# Substitutions in an antibody Fv designed against glutaredoxin

The target was glutaredoxin from Pseudomonadota.

Target sequence: MKPVTLYSTSHCPYCVNAKSLLARKGVTPNEIDVGSSPQALAQMMERTRRRTVPQIYIGELHVGGFDDLAALERRGELDGLLQG

Starting Fv, numbered sequentially along each chain: VH: EVQLVESGGGLVQPGGSLRLSCAASGFTFSDFEMNWVRQAPGKGLEWVGEIFNKDLGYTTHYAESVKGRFTISRDDSKNSLYLQMNSLKTEDTAVYYCARLNLPSEYMKSEDERKDPWGQGTTVTVSS VL: DIVMTQTPLSLSVTPGQPASISCKSSQSLDGKHGDKWLNWVLQKPGQSPQRLIYELSKRDSGVPDRFSGSGSGTDFTLKISRVEAEDVGVYYCMQLGLFITFGQGTKLEIK

Backbone model:
Amino acid sequence: MKPVTLYSTSHCPYCVNAKSLLARKGVTPNEIDVGSSPQALAQMMERTRRRTVPQIYIGELHVGGFDDLAALERRGELDGLLQG
Amino acid sequence: EVQLVESGGGLVQPGGSLRLSCAASGFTFSDFEMNWVRQAPGKGLEWVGEIFNKDLGYTTHYAESVKGRFTISRDDSKNSLYLQMNSLKTEDTAVYYCARLNLPSEYMKSEDERKDPWGQGTTVTVSS
Amino acid sequence: DIVMTQTPLSLSVTPGQPASISCKSSQSLDGKHGDKWLNWVLQKPGQSPQRLIYELSKRDSGVPDRFSGSGSGTDFTLKISRVEAEDVGVYYCMQLGLFITFGQGTKLEIK
Repeated sequence: MKPVTLYSTSHCPYCVNAKSLLARKGVTPNEIDVGSSPQALAQMMERTRRRTVPQIYIGELHVGGFDDLAALERRGELDGLLQG
Repeated sequence: EVQLVESGGGLVQPGGSLRLSCAASGFTFSDFEMNWVRQAPGKGLEWVGEIFNKDLGYTTHYAESVKGRFTISRDDSKNSLYLQMNSLKTEDTAVYYCARLNLPSEYMKSEDERKDPWGQGTTVTVSS
Repeated sequence: DIVMTQTPLSLSVTPGQPASISCKSSQSLDGKHGDKWLNWVLQKPGQSPQRLIYELSKRDSGVPDRFSGSGSGTDFTLKISRVEAEDVGVYYCMQLGLFITFGQGTKLEIK
């Protein structure tokens, strides 16, 4: 099972949705709270070129946000990416 | 109804300073990222910078043309956004707009909260 | 910095005829969903700017369906199927993928 990274904040409904989808797959992501750490926010922006949460990685693959994660699931692609 | 009202514009000499204000009403100001955008006479729109909300640590970002000279701040208790402009140049002459510009939604927002309201602008003239 | 280049910079159109405005970004706005980080903004004469299209192709409330946005990668287009007198103004593409930048603007006039 590949590691999953989730950039999030404490007031982020789409982050909750992403975690719920991943939990249904038996995955607990490594969460990085960018709301409480300016350094973590800067890191997310440099890595993703984005200023919004959630941002999701499966291994080194930048999936994007919740809509992107959900689209992978609808297409039946998410399980394969998680397992590697 | 959502309103954004800019104030503080005027005539200033090169090298001078000016502070712009933007009064917000009709929405929960503290929930939103806020932006300054300017428009030089007869020219197009230019993003000046942004300030994030409390959840993202009030982080600011600036266009390269103003970095180091301009400072964006906010006071959520007063529903106010500010632009401190220092070391002004003639090329800073513009109408300055306050705007609530939504990023593509990574948050659940209502239809009204997904709108991008702009103020009417305040004019800054930098001239000898 | 992502540079947005619009063509044409000026457009004179007979009422009822179509119009098309091109916007090109200096780098791809994303692989899968970067295209949703593009808006179109209209500034009518004497008015503040207003958003017309968001997330590439979604019309704001009250925007007629004769306006359509499309594109991918680095190439984006705003089309007006039949131009009307109320459409005059300056149109800007606006990327929100990394910070915010605008195209130079396209002035639409009635011939």

All structures and binding effects were computed rather than measured, and may be mistaken.

## Heavy-chain p.Glu106Ser

With heavy-chain p.Glu106Ser in CDR-H3, the starting design was predicted to be far outperformed as a binder. The glutamate had skimmed target Tyr14, Thr52 to Pro54, Gly65 and Phe66, whereas serine only grazed Tyr14. Heavy-chain Tyr107 gained packing against target Pro13, and heavy-chain Phe52 left target Leu41. Removing an unpaired charge may have helped in this pose. The variant became the incumbent.

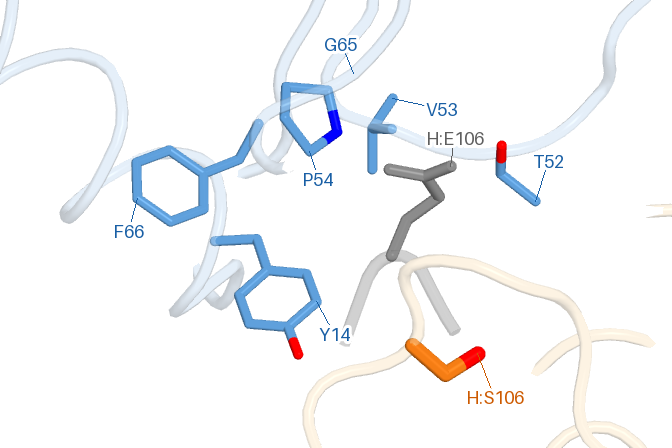
Heavy-chain p.Glu106Ser, old side chain gray and new orange, with target Tyr14, Thr52, Val53, Pro54, Gly65 and Phe66 in blue. Only one of the repeated predictions is pictured each time, with dashes for its possible hydrogen bonds; the discussion ignores those that don't recur across predictions.

## Heavy-chain p.Pro104Ala and light-chain p.Ile100Pro

For heavy-chain p.Pro104Ala (CDR-H3) with light-chain p.Ile100Pro (CDR-L3), the computed verdict was destabilizing for binding. Their faint contacts with target Thr52 and Arg51, respectively, disappeared and the pose shifted. Heavy-chain Glu33 gained a salt bridge to target Arg51, but light-chain Leu29 lost its backbone hydrogen bond to target Arg50. Removing or adding a proline could have reshaped either loop. The incumbent stayed.

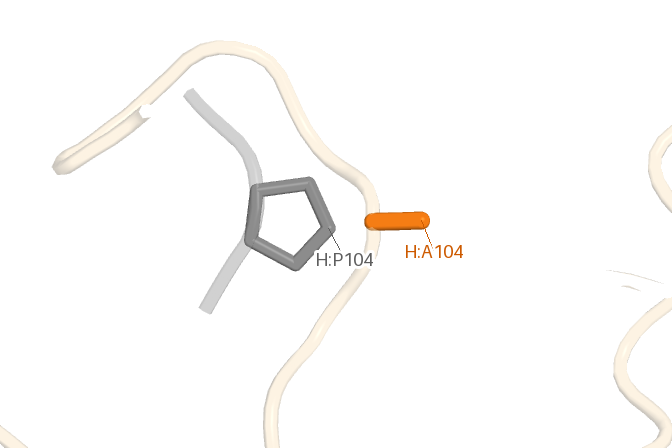
Heavy-chain p.Pro104Ala, with no target residue near enough to draw.

## Heavy-chain p.Asp55Gln and p.Gly57Ser, light-chain p.Leu29Asp

Heavy-chain p.Asp55Gln and p.Gly57Ser (CDR-H2) with light-chain p.Leu29Asp (CDR-L1) were expected to leave the Fv far less able to bind. Glutamine kept the hydrogen bonds to target Thr9 and the His11 backbone but stopped packing against His11, while serine added little. The new aspartate exchanged a backbone hydrogen bond to target Arg50 for a salt bridge, and light-chain Phe99 disengaged from target Met45 and Arg51. The losses apparently outweighed the gains, and the set was discarded.

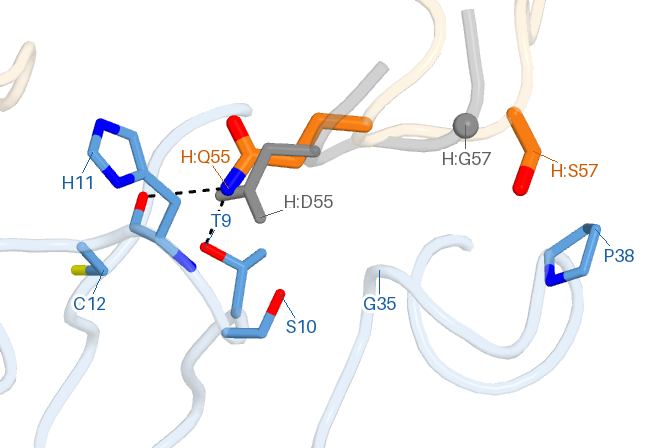
Heavy-chain p.Asp55Gln and p.Gly57Ser with target Thr9 to Cys12, Gly35 and Pro38.

## Light-chain p.Ile100Asp

Against light-chain p.Ile100Asp, the incumbent was predicted to remain much the better binder. The CDR-L3 isoleucine had only brushed target Arg51, yet the variant could not be placed reliably on the target. So small a contact did not explain the drop; isoleucine may instead have supported the loop.

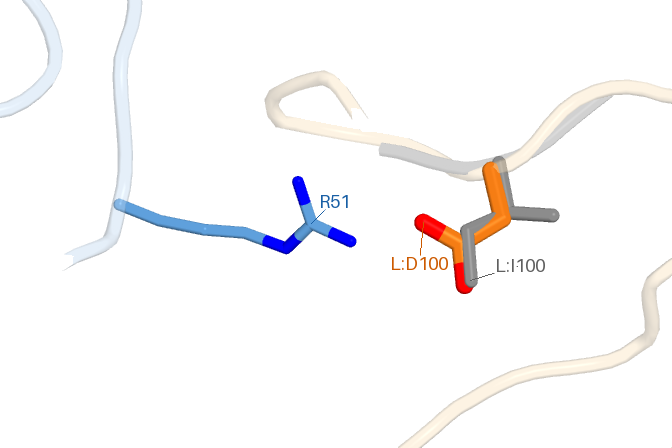
Light-chain p.Ile100Asp laid onto the incumbent's pose, with target Arg51.

## Heavy-chain p.Leu103Glu and light-chain p.Gly97Thr

Heavy-chain p.Leu103Glu with light-chain p.Gly97Thr was computed to stabilize binding. In CDR-H3, glutamate preserved the leucine's packing against target Arg51 and Thr52 and added a salt bridge to Arg51. In CDR-L3, threonine lost the glycine's backbone hydrogen bond to target Arg50. The pose moved, and heavy-chain Glu33 also paired with target Arg51. Charge complementarity plausibly contributed, although neither substitution was tested alone. Both were carried forward.

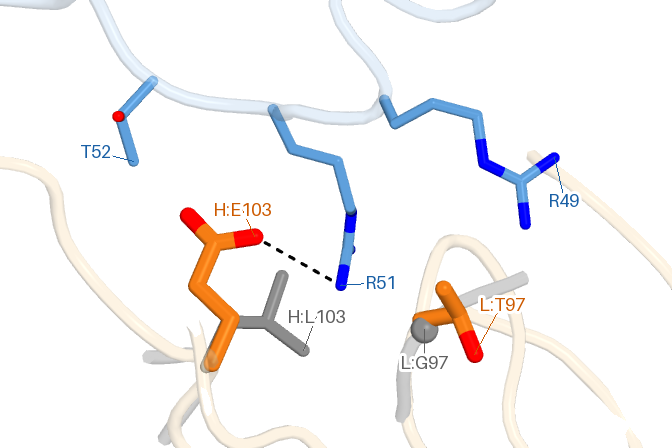
Heavy-chain p.Leu103Glu and light-chain p.Gly97Thr with target Arg49, Arg51 and Thr52, the old binder laid onto the new pose.

## Light-chain p.Phe99Arg

Light-chain p.Phe99Arg was predicted to leave the Fv much less able to bind. The CDR-L3 phenylalanine had rested against target Met45, whereas arginine found no lasting partner. Exchanging a hydrophobic ring for a positive charge probably ill suited a surface bearing target Arg49, Arg50 and Arg51. Phenylalanine was kept.

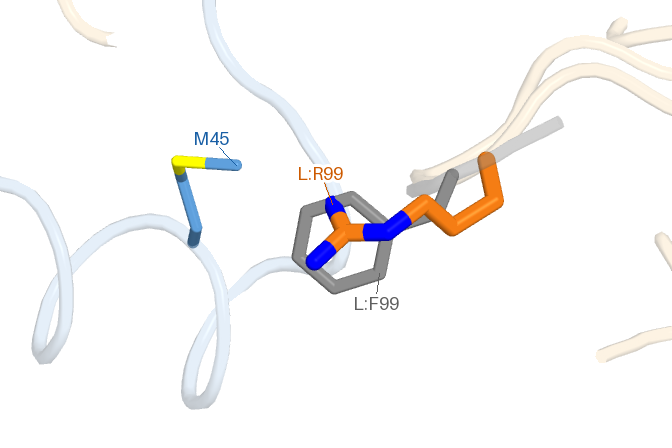
Light-chain p.Phe99Arg with target Met45.

## Heavy-chain p.Gly57Ser

When heavy-chain p.Gly57Ser was made alone, the incumbent remained the better predicted binder. Glycine had lightly touched target Gly35, and serine hydrogen-bonded to that residue's backbone. However, heavy-chain Asp55 lost its bond to the target His11 backbone, suggesting that a side chain here disturbed CDR-H2.

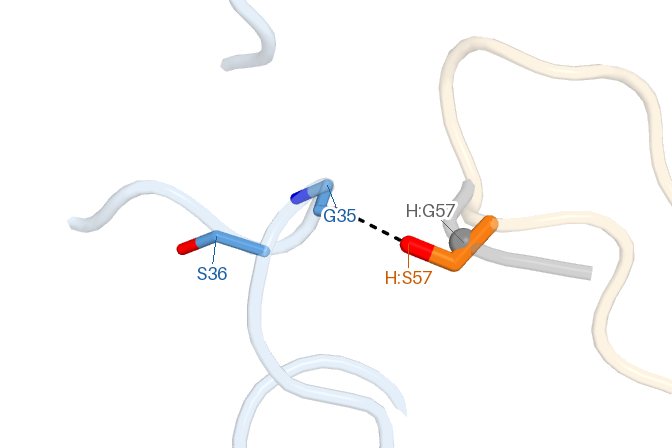
Heavy-chain p.Gly57Ser with target Gly35 and Ser36.

## Heavy-chain p.Asp55Asn and p.Gly57His, light-chain p.Thr97Tyr

For heavy-chain p.Asp55Asn and p.Gly57His with light-chain p.Thr97Tyr, the predicted verdict was strongly destabilizing for binding. The aspartate had hydrogen-bonded to target Thr9 and His11, while the glycine and threonine had made only marginal contacts. No dependable pose emerged, so crowding by the new rings remained conjecture. None was retained.

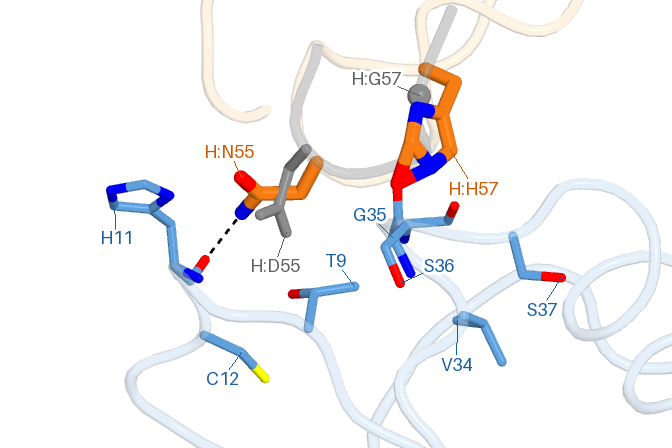
Heavy-chain p.Asp55Asn and p.Gly57His with target Thr9, His11, Cys12 and Val34 to Ser37.

## Heavy-chain p.Leu56Asp, light-chain p.Thr97Ser and p.Leu98Phe

Heavy-chain p.Leu56Asp with light-chain p.Thr97Ser and p.Leu98Phe was expected to make the Fv far less capable of binding. The CDR-H2 leucine had packed against target Leu41, and the CDR-L3 leucine against target Met45, Arg49 and Arg51; the threonine had been peripheral. Disrupted hydrophobic packing was a possible cause, but the variant's placement was too uncertain to tell. The incumbent stood.

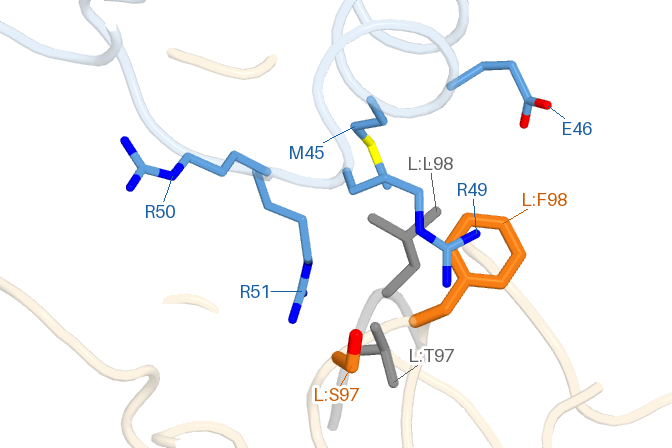
Light-chain p.Leu98Phe and p.Thr97Ser laid onto the incumbent's pose, with target Met45, Glu46 and Arg49 to Arg51.

## Light-chain p.Asp35Glu

With light-chain p.Asp35Glu, the incumbent was predicted to be roughly matched as a binder. Either acid in CDR-L1 formed a salt bridge with target Arg50, whose flexibility presumably accommodated the extra length. Aspartate stayed.

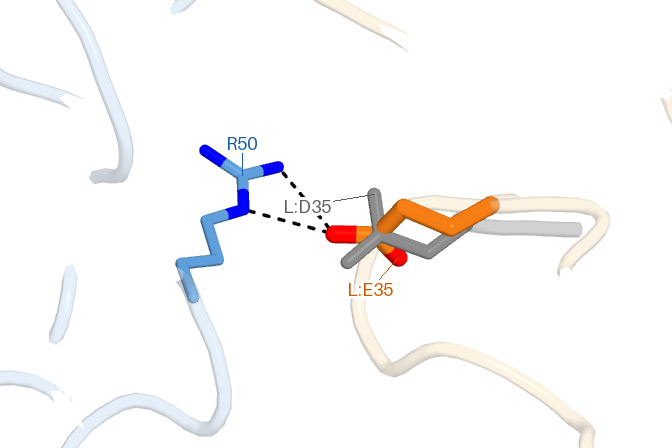
Light-chain p.Asp35Glu with target Arg50.

## Heavy-chain p.Leu56Tyr

The computed effect of heavy-chain p.Leu56Tyr was stabilizing for binding. Leucine at this CDR-H2 position had packed only against target Leu41. Tyrosine also reached target Thr9, Val34, Thr52 and Val53 and hydrogen-bonded to the Val53 backbone. A large ring with a polar tip seemed to fill this partly hydrophobic patch well enough to offset the hydrogen bonds that heavy-chain Asp55 lost to target Thr9 and His11. The variant became the incumbent.

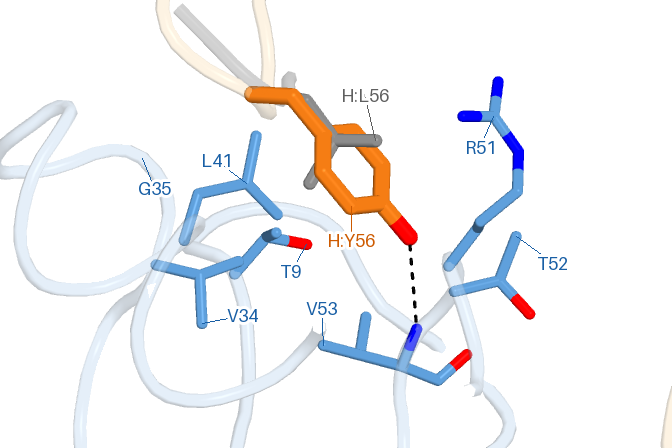
Heavy-chain p.Leu56Tyr with target residues including Thr9, Val34, Leu41, Thr52 and Val53.

## Heavy-chain p.Tyr107Ser

Heavy-chain p.Tyr107Ser was predicted to leave the Fv about as able to bind. The CDR-H3 tyrosine had lain against target Tyr14, whereas serine merely approached Tyr14 and Asp67. Heavy-chain Met108 took up packing against target Tyr14, perhaps compensating. The substitution was not adopted.

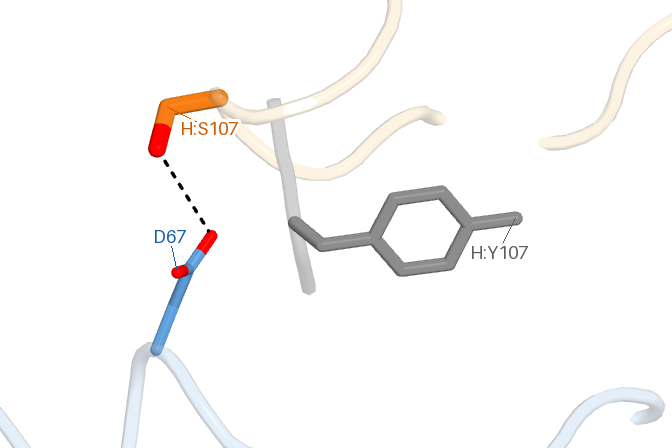
Heavy-chain p.Tyr107Ser with target Asp67, the old binder laid onto the new pose.

## Heavy-chain p.Glu50Gln and p.Glu103Leu, light-chain p.Asp35Gln

Against heavy-chain p.Glu50Gln and p.Glu103Leu with light-chain p.Asp35Gln, the incumbent held its place as the better predicted binder. Both heavy-chain positions lost salt bridges to target Arg51, although the CDR-H2 glutamine hydrogen-bonded to it and the leucine still packed there. The light-chain substitution removed the bridge to target Arg50. Neutral contacts seemed a poor replacement for charge pairing, though individual contributions were unresolved.

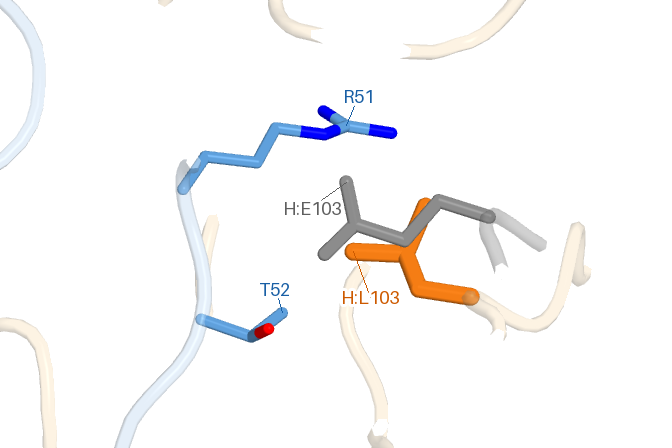
Heavy-chain p.Glu103Leu with target Arg51 and Thr52.

## Heavy-chain p.Ser106Val, light-chain p.His33Leu and p.Leu98Gln

Heavy-chain p.Ser106Val with light-chain p.His33Leu and p.Leu98Gln was modelled as strongly destabilizing for binding. Valine lost the serine's packing against target Gly65. In CDR-L1, leucine met target Asp68 but gave up the histidine's hydrogen bonds to target His62 and Val63. Glutamine retained most of the CDR-L3 leucine's contacts, except with target Arg50. Any of these losses could have mattered, and the set was dropped.

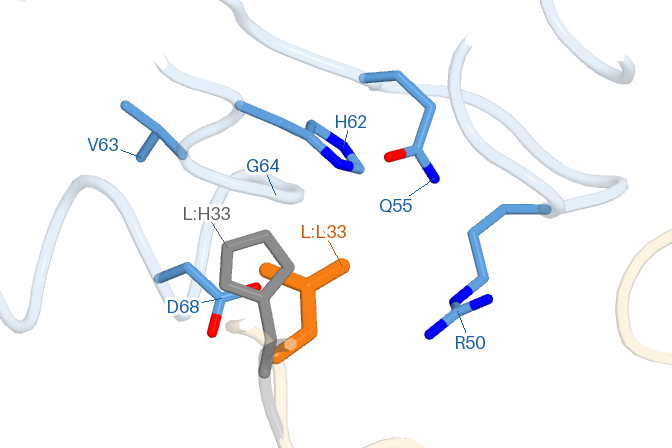
Light-chain p.His33Leu with target Arg50, Gln55, His62 to Gly64 and Asp68.

## Heavy-chain p.Ser106Glu, light-chain p.Trp37Asn and p.Thr97Gly

Heavy-chain p.Ser106Glu with light-chain p.Trp37Asn and p.Thr97Gly was expected to leave the Fv better able to bind. Where serine had met target Gly65, the restored glutamate packed against target Tyr14, Phe66 and Asp67 and made backbone-mediated hydrogen bonds with them, despite Asp67's like charge. Its loose fit in the starting design suggested that its value depended on context.

In CDR-L1, asparagine replaced a scarcely engaged tryptophan and hydrogen-bonded to the target Arg49 backbone; the restored glycine, like threonine, made only glancing contacts. Heavy-chain Glu103 traded its salt bridge for hydrogen bonds to the backbones of target Arg51 and Thr52. No substitution could be credited separately, and all were carried forward.

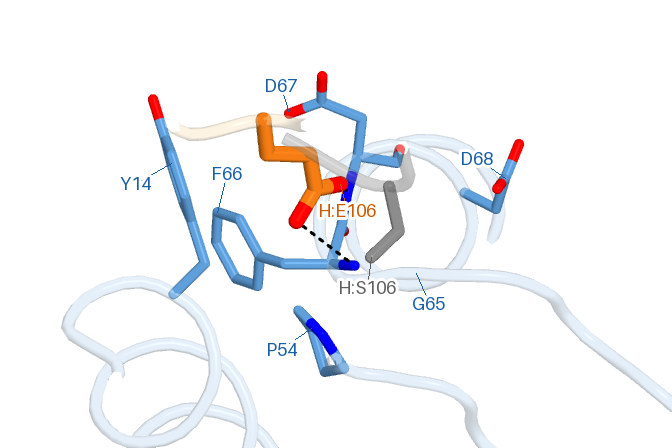
Heavy-chain p.Ser106Glu with target Tyr14, Pro54 and Gly65 to Asp68, the old binder laid onto the new pose.

## Light-chain p.Gly34Glu

With light-chain p.Gly34Glu, the incumbent was approximately equalled in predicted binding. Neither residue at this CDR-L1 position engaged the target steadily. Salt bridges appeared elsewhere, including one between light-chain Lys32 and target Asp68, while light-chain Leu98 lost packing against target Arg49. Glycine was retained.

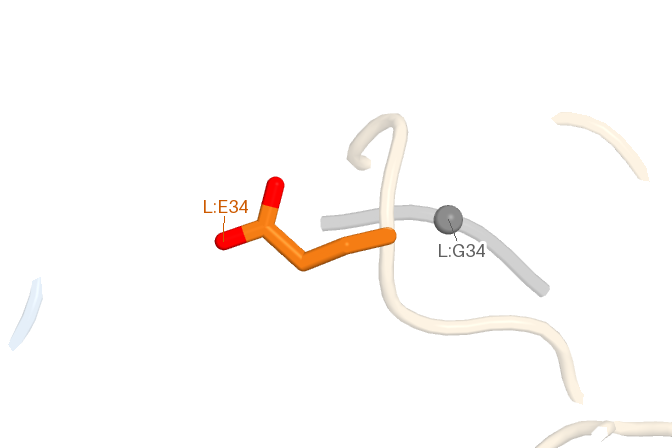
Light-chain p.Gly34Glu, with no target residue within drawing range.

## Heavy-chain p.Tyr56Asn

For heavy-chain p.Tyr56Asn, the computed verdict was destabilizing for binding. Asparagine only skirted target Thr9, Val34, Gly35 and Leu41, losing the ring's packing and the bond to the target Val53 backbone. It was probably too short to span the patch, and tyrosine stayed.

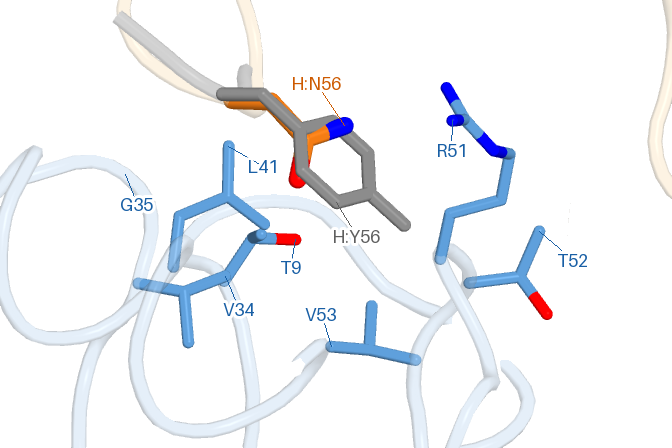
Heavy-chain p.Tyr56Asn with target Thr9, Val34, Gly35, Leu41 and Arg51 to Val53.

## Heavy-chain p.Glu33Asp

Heavy-chain p.Glu33Asp was predicted to leave the Fv less able to bind. The CDR-H1 glutamate had formed a salt bridge with target Arg51, whereas aspartate made no persistent contact. Heavy-chain Phe52 also lost its packing against that arginine, and light-chain Leu96 its backbone hydrogen bond. With charge conserved, shorter reach was the likely cause. Glutamate was kept.

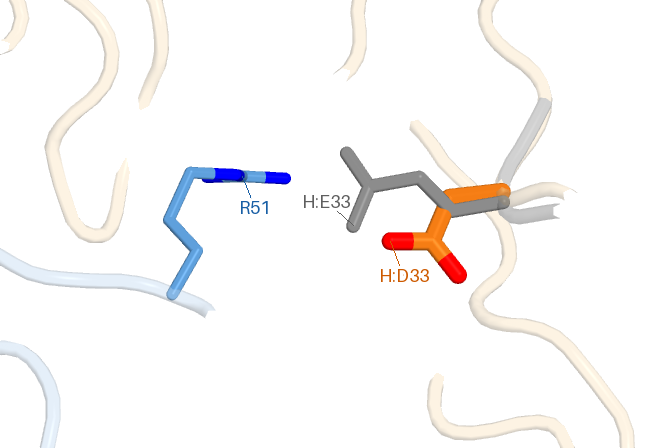
Heavy-chain p.Glu33Asp with target Arg51.

## Heavy-chain p.Leu56Tyr and p.Leu103Glu with light-chain p.Trp37Asn

The best design overall carried these three net substitutions and was predicted to bind far better than the start, with a confidently modelled interface.

Final sequences: VH: EVQLVESGGGLVQPGGSLRLSCAASGFTFSDFEMNWVRQAPGKGLEWVGEIFNKDYGYTTHYAESVKGRFTISRDDSKNSLYLQMNSLKTEDTAVYYCARLNEPSEYMKSEDERKDPWGQGTTVTVSS VL: DIVMTQTPLSLSVTPGQPASISCKSSQSLDGKHGDKNLNWVLQKPGQSPQRLIYELSKRDSGVPDRFSGSGSGTDFTLKISRVEAEDVGVYYCMQLGLFITFGQGTKLEIK

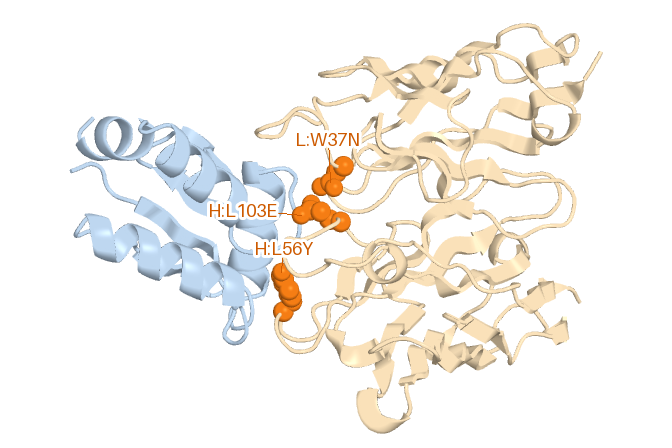
The final complex, with the target pale blue, the binder pale orange and side chains differing from the start as orange spheres.

The predictions favored a binder that surrounded target Arg51 with long acidic side chains: heavy-chain Glu33 and Glu50 for salt bridges, and heavy-chain Glu103 for hydrogen bonds to the backbone there. They favored tyrosine at heavy-chain 56, spanning target Val34, Leu41 and Val53. Hydrophobic light-chain Leu98 and Phe99 near target Met45, and polar light-chain Asn37 at target Arg49, completed that face, although only Phe99 was tested alone. CDR-H3 covered target Tyr14, with serine or glutamate at heavy-chain 106 according to context and some latitude at 107.

The predictions argued against shortening heavy-chain Glu33 or Tyr56, jointly neutralizing the acids facing target Arg50 and Arg51, introducing arginine at light-chain 99, and replacing heavy-chain Gly57 or light-chain Ile100, however little those last two touched the target.